The target is a bacterial 2-amino-thiazoline-4-carboxylic acid hydrolase.

Target sequence: MDSTDVKNIPLFDEIKIQTKVILPILNALRAELGKEKADTLICNALRPHVRDVYHQIGERKSGTPHEKWEQVWDEVRPRIGENVERDFIKNDSNGREYNVKRCRFAEYFKELNEPELGTILMCDFDYYIAEIGDPIVELTRTQTIMEGADHCDFCYRFNKG

Starting nanobody, numbered sequentially along the chain: EVQLVESGGGLVQAGGSLRLSCAASGSISNFDLSRWYRQAPGKQRELVASIRDDGKASYVDSVKGRFTISRDNAENTLYLQMNSLKPEDTAVYYCWDMARNLRIKFYWGQGTQVTVSS

Predicted complex (target, then binder):
């Protein structure tokens, strides 16, 4: 049995387990290669992997790009649970806008002093999921709590097309 | 750090063709996703076409079959081939890139005008 067969692990628990393995390796690489080279190698390895994880979820869905995007979120959102707190501004057929005022993932990675790793493992997947809904689902997000902002500013436009 | 510069816009007769280019300056290694947007006077900016780093392209319905998005990795340049142009294609066209270094970053061009006369 591998981790892809376990469908009820909370995402926060999964990310913590991954991070506990990744960090000793990353720190060993930093000691050997210097921070810049080590961080670049880890980013180049992890980012396409994380993108593929979410794109594979989308490949199992059917329908229009918008319908696939919704179905991917239907699968992912329960695993996030109450760890992300959203204040909705707009939620209709033309778009979905909300602010995230608290993100326990961001608190975790900031406490580790590893917000860049947190961005790679967590925040970036919002864009990878949005790619599944392309060209109908368009995400704009200009700031994140992980990067030091006081909220994440999610703005989805649902294009006609 | 990175600057996107569009070119190839101009005035063209309906039924004609134009090829837009978007050259990236600075240290860009890879694009995960590239897009063309357009904005007509008095309207919201709208998505036109997207291309992924694996070459998959997508289009909004109003341009399917007429427009082709492509990328030349050797020249680090995004293209939009626009055929069978209509007056309703008149707009400022913007390129947009989602690029990768240590972090995902987003870049916008300043825009190029396309005017299609009837």
């Amino acid at each position: 049995m591998d981790s892809t067969d376990v469908k009820n692990i909370p995402l926060f628990d999964e990310i913590k387990i991954q991070t506990k393995v990744i960090l000793p390796i990353l720190n060993a690489l930093r000691a050997e290669l210097g921070k810049e080279k080590a961080d670049t190698l880890i980013c180049n390895a992890l980012r396409p992997h994380v993108r593929d994880v979410y794109h594979q979820i989308g490949e199992r869905k059917s329908g229009t790009p918008h319908e696939k995007w919704e179905q991917v979120w239907d699968e992912v959102r329960p695993r996030i649970g109450e760890n992300v707190e959203r204040d909705f501004i707009k939620n209709d057929s033309n778009g979905r806008e909300y602010n995230v005022k608290r993100c326990r993932f961001a608190e975790y990675f900031k406490e580790l002093n590893e917000p860049e790793l947190g961005t790679i493992l967590m925040c970036d997947f919002d864009y990878y999921i949005a790619e599944i809904g392309d060209p109908i689902v368009e995400l704009t997000r200009t700031q994140t709590i992980m990067e030091g902002a006081d909220h994440c500013d999610f703005c989805y436009r649902f294009n006609k097309g | 750090e990175v600057q996107l510069v569009e070119s190839g816009g101009g005035l063209v007769q309906a039924g004609g063709s134009l090829r837009l280019s978007c050259a990236a300056s600075g240290s860009i290694s890879n694009f995960d996703l590239s897009r063309w947007y357009r904005q007509a006077p008095g309207k919201q900016r709208e998505l036109v076409a997207s291309i992924r780093d694996d070459g998959k392209a997508s289009y909004v319905d109003s341009v399917k079959g007429r427009f082709t998005i492509s990328r030349d990795n050797a020249e680090n340049t995004l293209y939009l081939q626009m055929n069978s142009l209509k007056p309703e294609d008149t707009a400022v066209y913007y390129c947009w890139d989602m690029a990768r270094n240590l972090r995902i970053k987003f870049y916008w061009g300043q825009g190029t005008q396309v005017t299609v006369s009837s």

All structures here are modeled, so every effect on binding is a prediction rather than a measurement.

The first variant, K56H in the nanobody's CDR2, is predicted to impair binding relative to the parent sequence, meaning the best design so far. K56 has no stable contact with the target, yet with histidine the complex cannot be modeled reliably. The contacts do not explain this, and K56 stays.

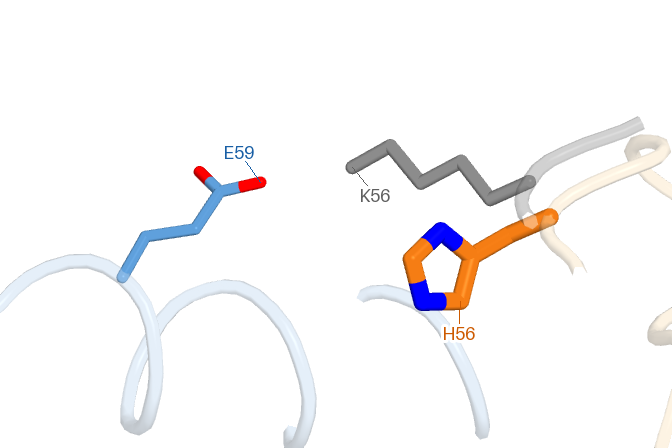
K56H near target E59, with the old side chain in gray, the new one in orange and target residues in blue. Only one of the repeated predictions is pictured each time, with dashes for its possible hydrogen bonds; some don't hold up in repeat predictions, and the text doesn't count them.

D53Q, also in CDR2, is predicted to impair binding. D53 forms a salt bridge with target R51, and the glutamine variant has no dependable binding pose. A neutral amide cannot supply the opposing charge, which probably accounts for the loss. Aspartate is kept.

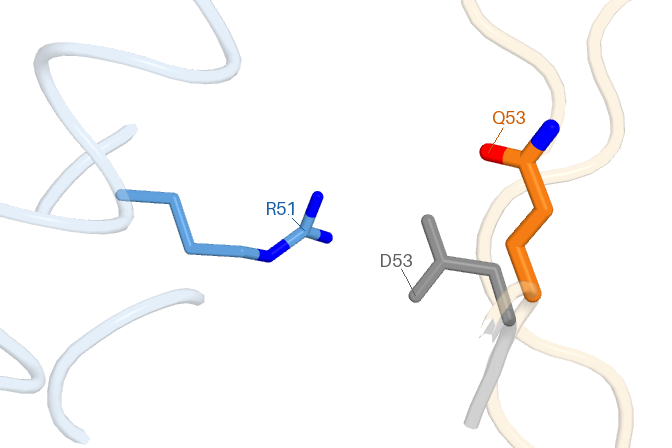
D53Q beside target R51.

With A57T in CDR2, predicted binding is essentially unchanged. Neither alanine nor threonine engages the target consistently. Elsewhere, binder N101 loses its backbone hydrogen bond to target R47, at no evident cost. The change is not carried forward.

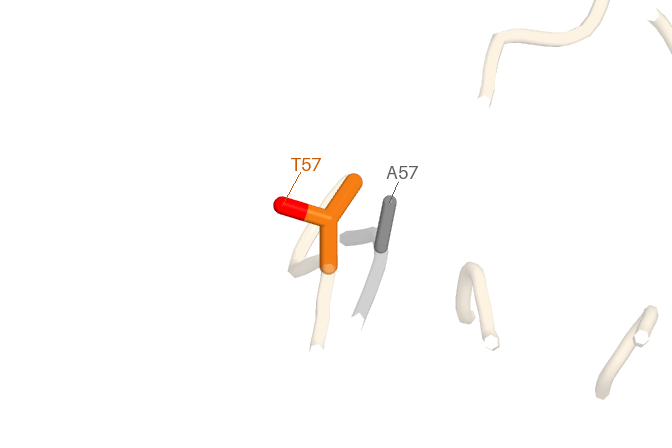
A57T, with no target residue close enough to be drawn.

A99G and R100T, made together in CDR3, are predicted to improve binding. Position 99 makes no lasting contact before or after. R100 lies against R47 on a target helix, bringing two positive charges together, whereas T100 keeps the contact and adds a backbone hydrogen bond to R47. Binder D32 also settles against target R51. Relief of charge repulsion is a plausible cause, but neither change is tested alone. Both enter the parent sequence.

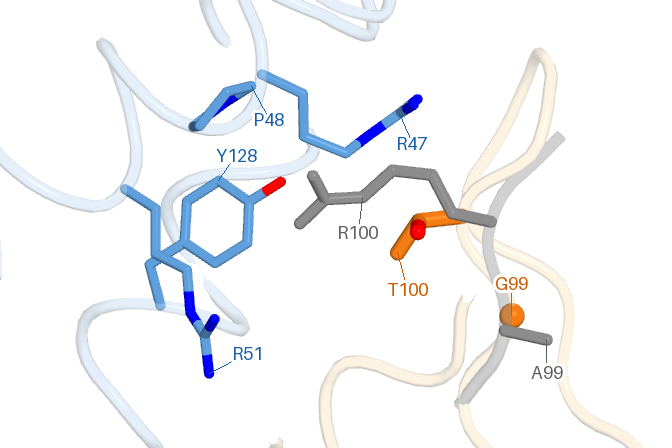
A99G and R100T, with target R47, P48, R51 and Y128.

S50A in CDR2 is predicted to impair binding severely. The serine hydrogen-bonds to D134 in a target loop. Alanine lacks the hydroxyl, and the model no longer places the nanobody with confidence, suggesting that this bond helps anchor it. S50 remains.

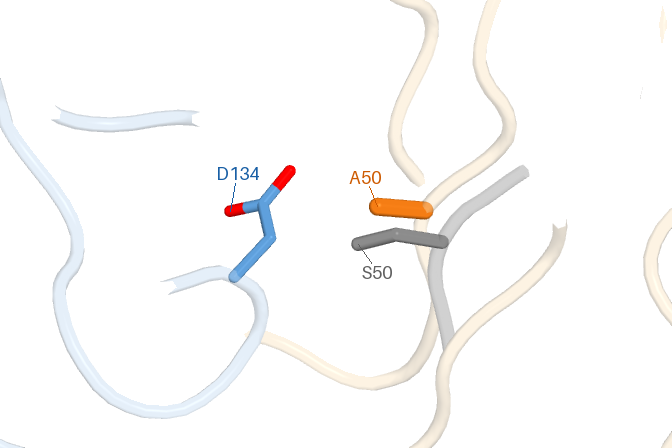
S50A beside target D134.

S58G, further along CDR2, is predicted to improve binding greatly. S58 rests against target P135, which glycine only grazes. Meanwhile, binder L33 comes into contact with target D134, and framework D61 meets target K160, forming a hydrogen bond between their backbones. Binder T100 loses its hydrogen bond to target R47, and binder R103 loses some packing with target E147. Removing the side chain may let the nanobody seat itself better against the loop. G58 joins the parent sequence.

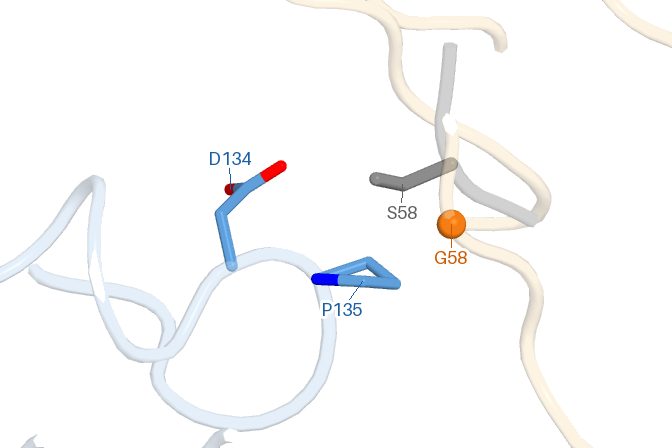
S58G with target D134 and P135.

In CDR3, N101G is predicted to improve binding. The asparagine only brushes target C43, N44 and R47, while glycine makes a backbone hydrogen bond to R47. Its small size and flexibility probably let the main chain approach the helix more favorably. This change is carried forward too.

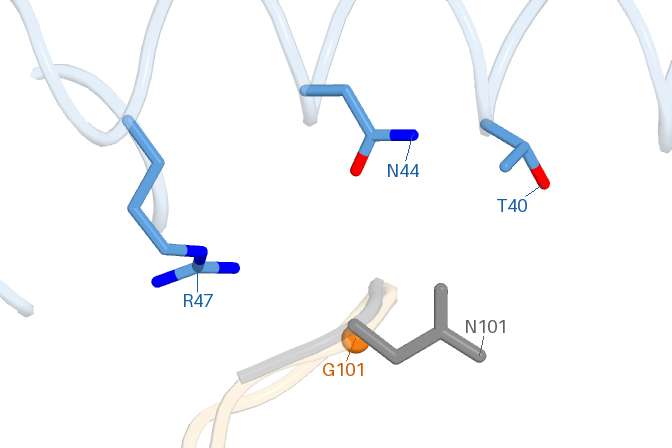
N101G with target T40, N44 and R47.

At the same position, G101D is predicted to impair binding. The backbone hydrogen bond to target R47 disappears, and aspartate makes only glancing contact with target C43 and R47. It forms no salt bridge despite the nearby arginine. As with asparagine, a side chain here seems to hinder the backbone's approach, so G101 stays.

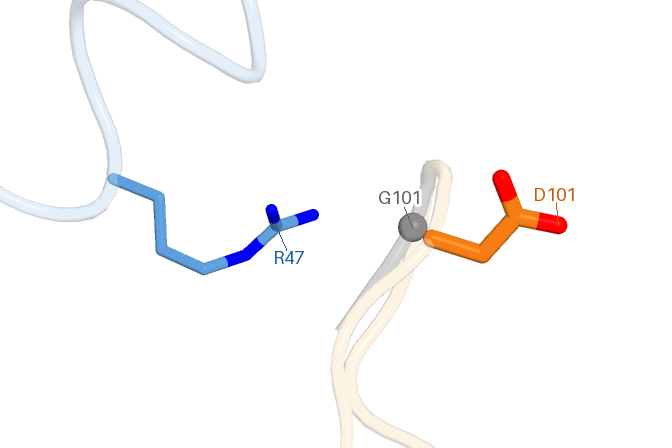
G101D beside target R47.

For G58S in CDR2, the prediction is sharply impaired binding. The restored serine leans on target P135 and hydrogen-bonds to target D134, and binder R52 gains a hydrogen bond to target H55. However, binder L33, L47 and D61 lose, respectively, their contact with target D134, contact with E138 and backbone bond to K160. The wider fit that glycine allows appears to outweigh the added hydrogen bonds, and G58 is retained.

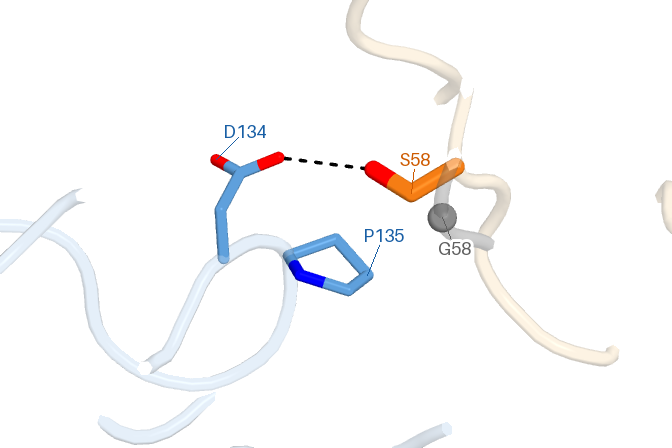
G58S with target D134 and P135.

S50T in CDR2 is predicted to impair binding substantially. Threonine preserves the hydrogen bond to target D134 and presses against that residue, while binder L33 loses its own contact with it. The extra methyl group may crowd the site, so a hydroxyl alone is apparently not enough. The parent sequence keeps serine.

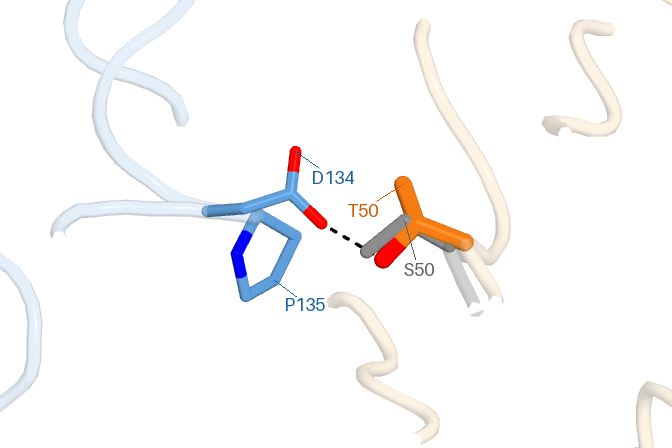
S50T with target D134 and P135.

Combining G58S in CDR2 with F106P in CDR3 is predicted to impair binding heavily. S58 again sits against target P135, and the same interactions of binder L33, L47 and D61 are lost. Proline, like phenylalanine, touches target Y127. Framework R45 gains a salt bridge with target E138 but also approaches the positive target R157. Since G58S alone has a large predicted cost, the effect of proline cannot be separated out. Neither change is kept.

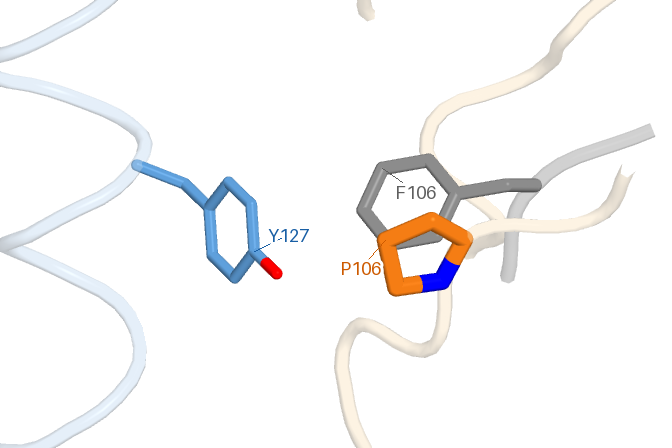
The F106P change of this variant, beside target Y127.

In CDR1, the pair L33T and R35S is predicted to impair binding drastically. In the parent sequence, L33 lies against target D134 and R35 forms a salt bridge with it. With two small polar residues in their place, no reliable pose emerges. Losing both the packing and the complementary charge is a likely cause, though their shares are unknown. L33 and R35 stay.

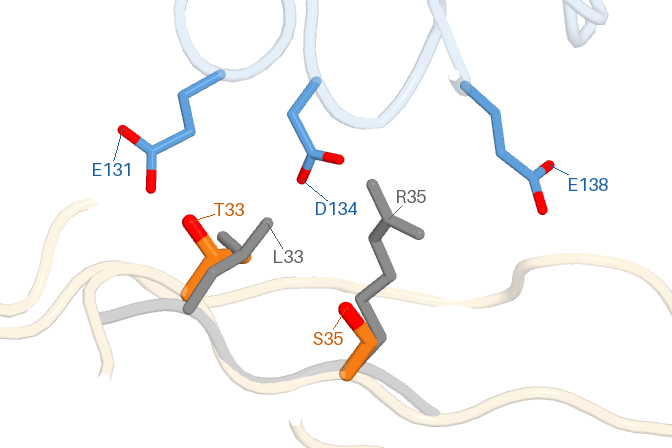
L33T and R35S laid onto the parent sequence's pose, with target E131, D134 and E138.

F106W in CDR3 is predicted to impair binding by a wide margin. Both aromatic side chains contact Y127 on a target helix, so the contacts offer no explanation. The larger indole ring may fit the space poorly. Phenylalanine is retained.

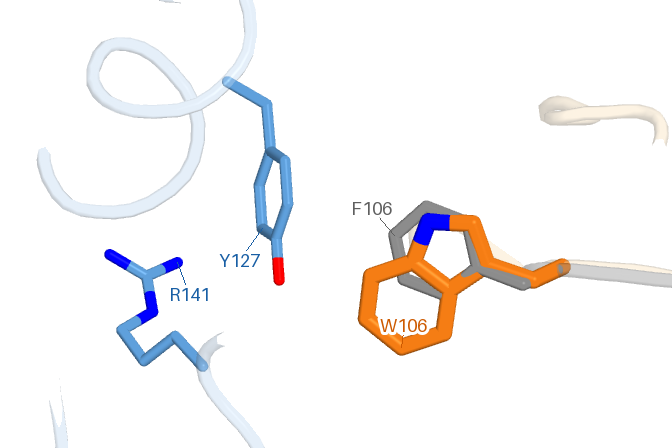
F106W with target Y127 and R141.

L102M in CDR3 leaves predicted binding about the same. Both residues lie against target D39 and T40 and make a backbone hydrogen bond to target R47. Methionine also reaches target C43, without apparent benefit. Either hydrophobic side chain seems acceptable, and the parent sequence keeps leucine.

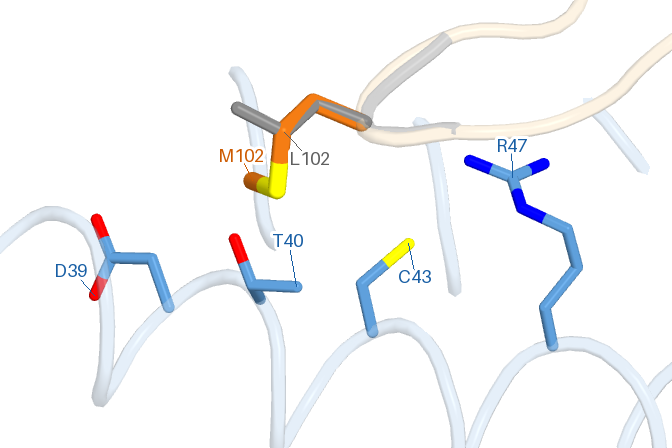
L102M with target D39, T40, C43 and R47.

With R52Q in CDR2, binding is predicted to be strongly impaired. R52 sits near the similarly charged target R51, while glutamine removes that pairing and hydrogen-bonds to the backbone of target E131. Both differences look favorable, so the contacts leave the outcome unexplained. Nearby like charges are evidently not sufficient reason to replace a residue, and R52 stays.

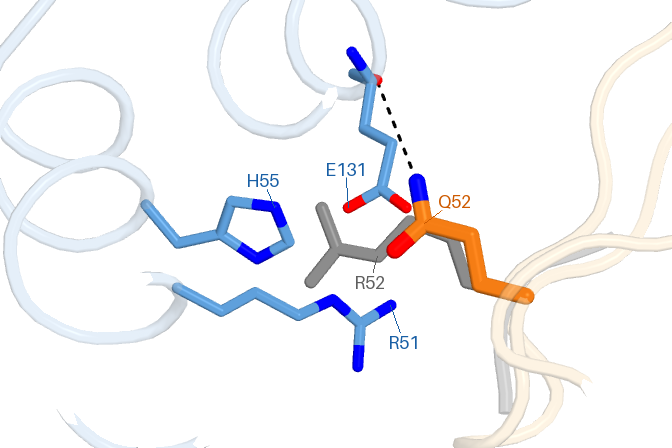
R52Q with target R51, H55 and E131.

R103E in CDR3 is predicted to impair binding profoundly. The arginine rests against E147 in a target loop and forms a salt bridge with it. Glutamate puts a negative charge next to that carboxylate, probably turning attraction into repulsion. R103 is kept.

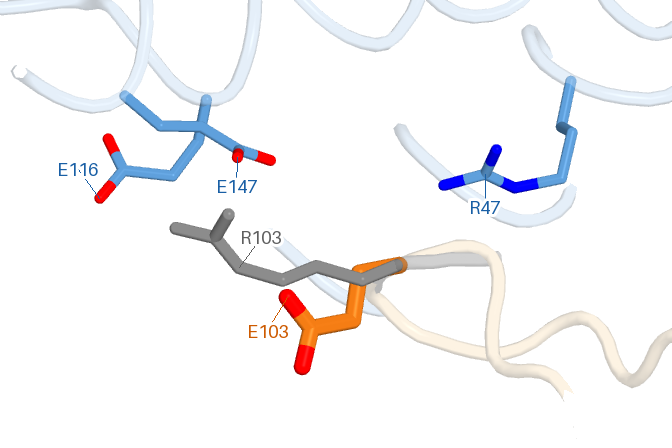
R103E with target R47, E116 and E147.

S50N in CDR2 is predicted to impair binding, though less than alanine or threonine at this position. Asparagine retains the hydrogen bond to target D134 and adds packing against D134 and P135. Taken together, the variants suggest that this site needs both a hydrogen-bond donor and very little bulk. Serine stays.

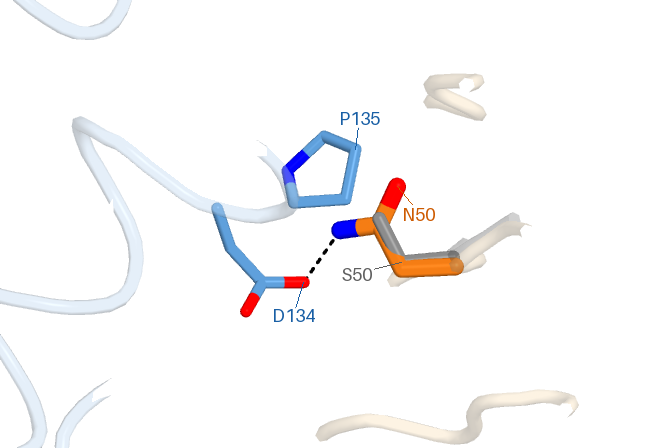
S50N with target D134 and P135.

The best design overall carries S58G, A99G, R100T and N101G. It is predicted to bind far better than the starting nanobody, and its interface is modeled with confidence.

Final sequence: EVQLVESGGGLVQAGGSLRLSCAASGSISNFDLSRWYRQAPGKQRELVASIRDDGKAGYVDSVKGRFTISRDNAENTLYLQMNSLKPEDTAVYYCWDMGTGLRIKFYWGQGTQVTVSS

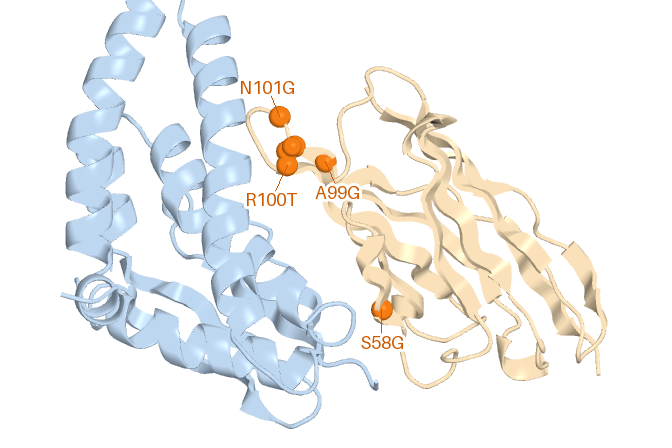
The whole final complex, with the target in pale blue, the binder in pale orange and the side chains that differ from the start as orange spheres.

Around target D134 and P135, the predictions favor a close fit, with serine at binder position 50, glycine at 58, and the hydrophobic L33 and positive R35 kept together. In the nanobody framework, Y37 and L47 meet target E138, R45 bonds through its backbone to target R157, and D61 reaches target K160 and G161. These framework positions are not varied, so their preferences remain open.

Along the target helix bearing R47 and R51, the predictions favor aspartate at binder position 53, which joins binder D32 in pairing with R51. They also favor G99 with T100, glycine at 101 for a backbone bond to R47, and leucine or methionine at 102. Binder position 103 is best left positive opposite target E147. Binder I104 and F106 provide hydrophobic contact with target Y127, with phenylalanine preferred over tryptophan at 106.

The predictions argue against adding side chains at binder positions 58 and 101, enlarging S50 or removing its hydroxyl, neutralizing D53 and reversing the charge of R103. They also favor keeping binder R52 and K56, although the modeled contacts do not show why.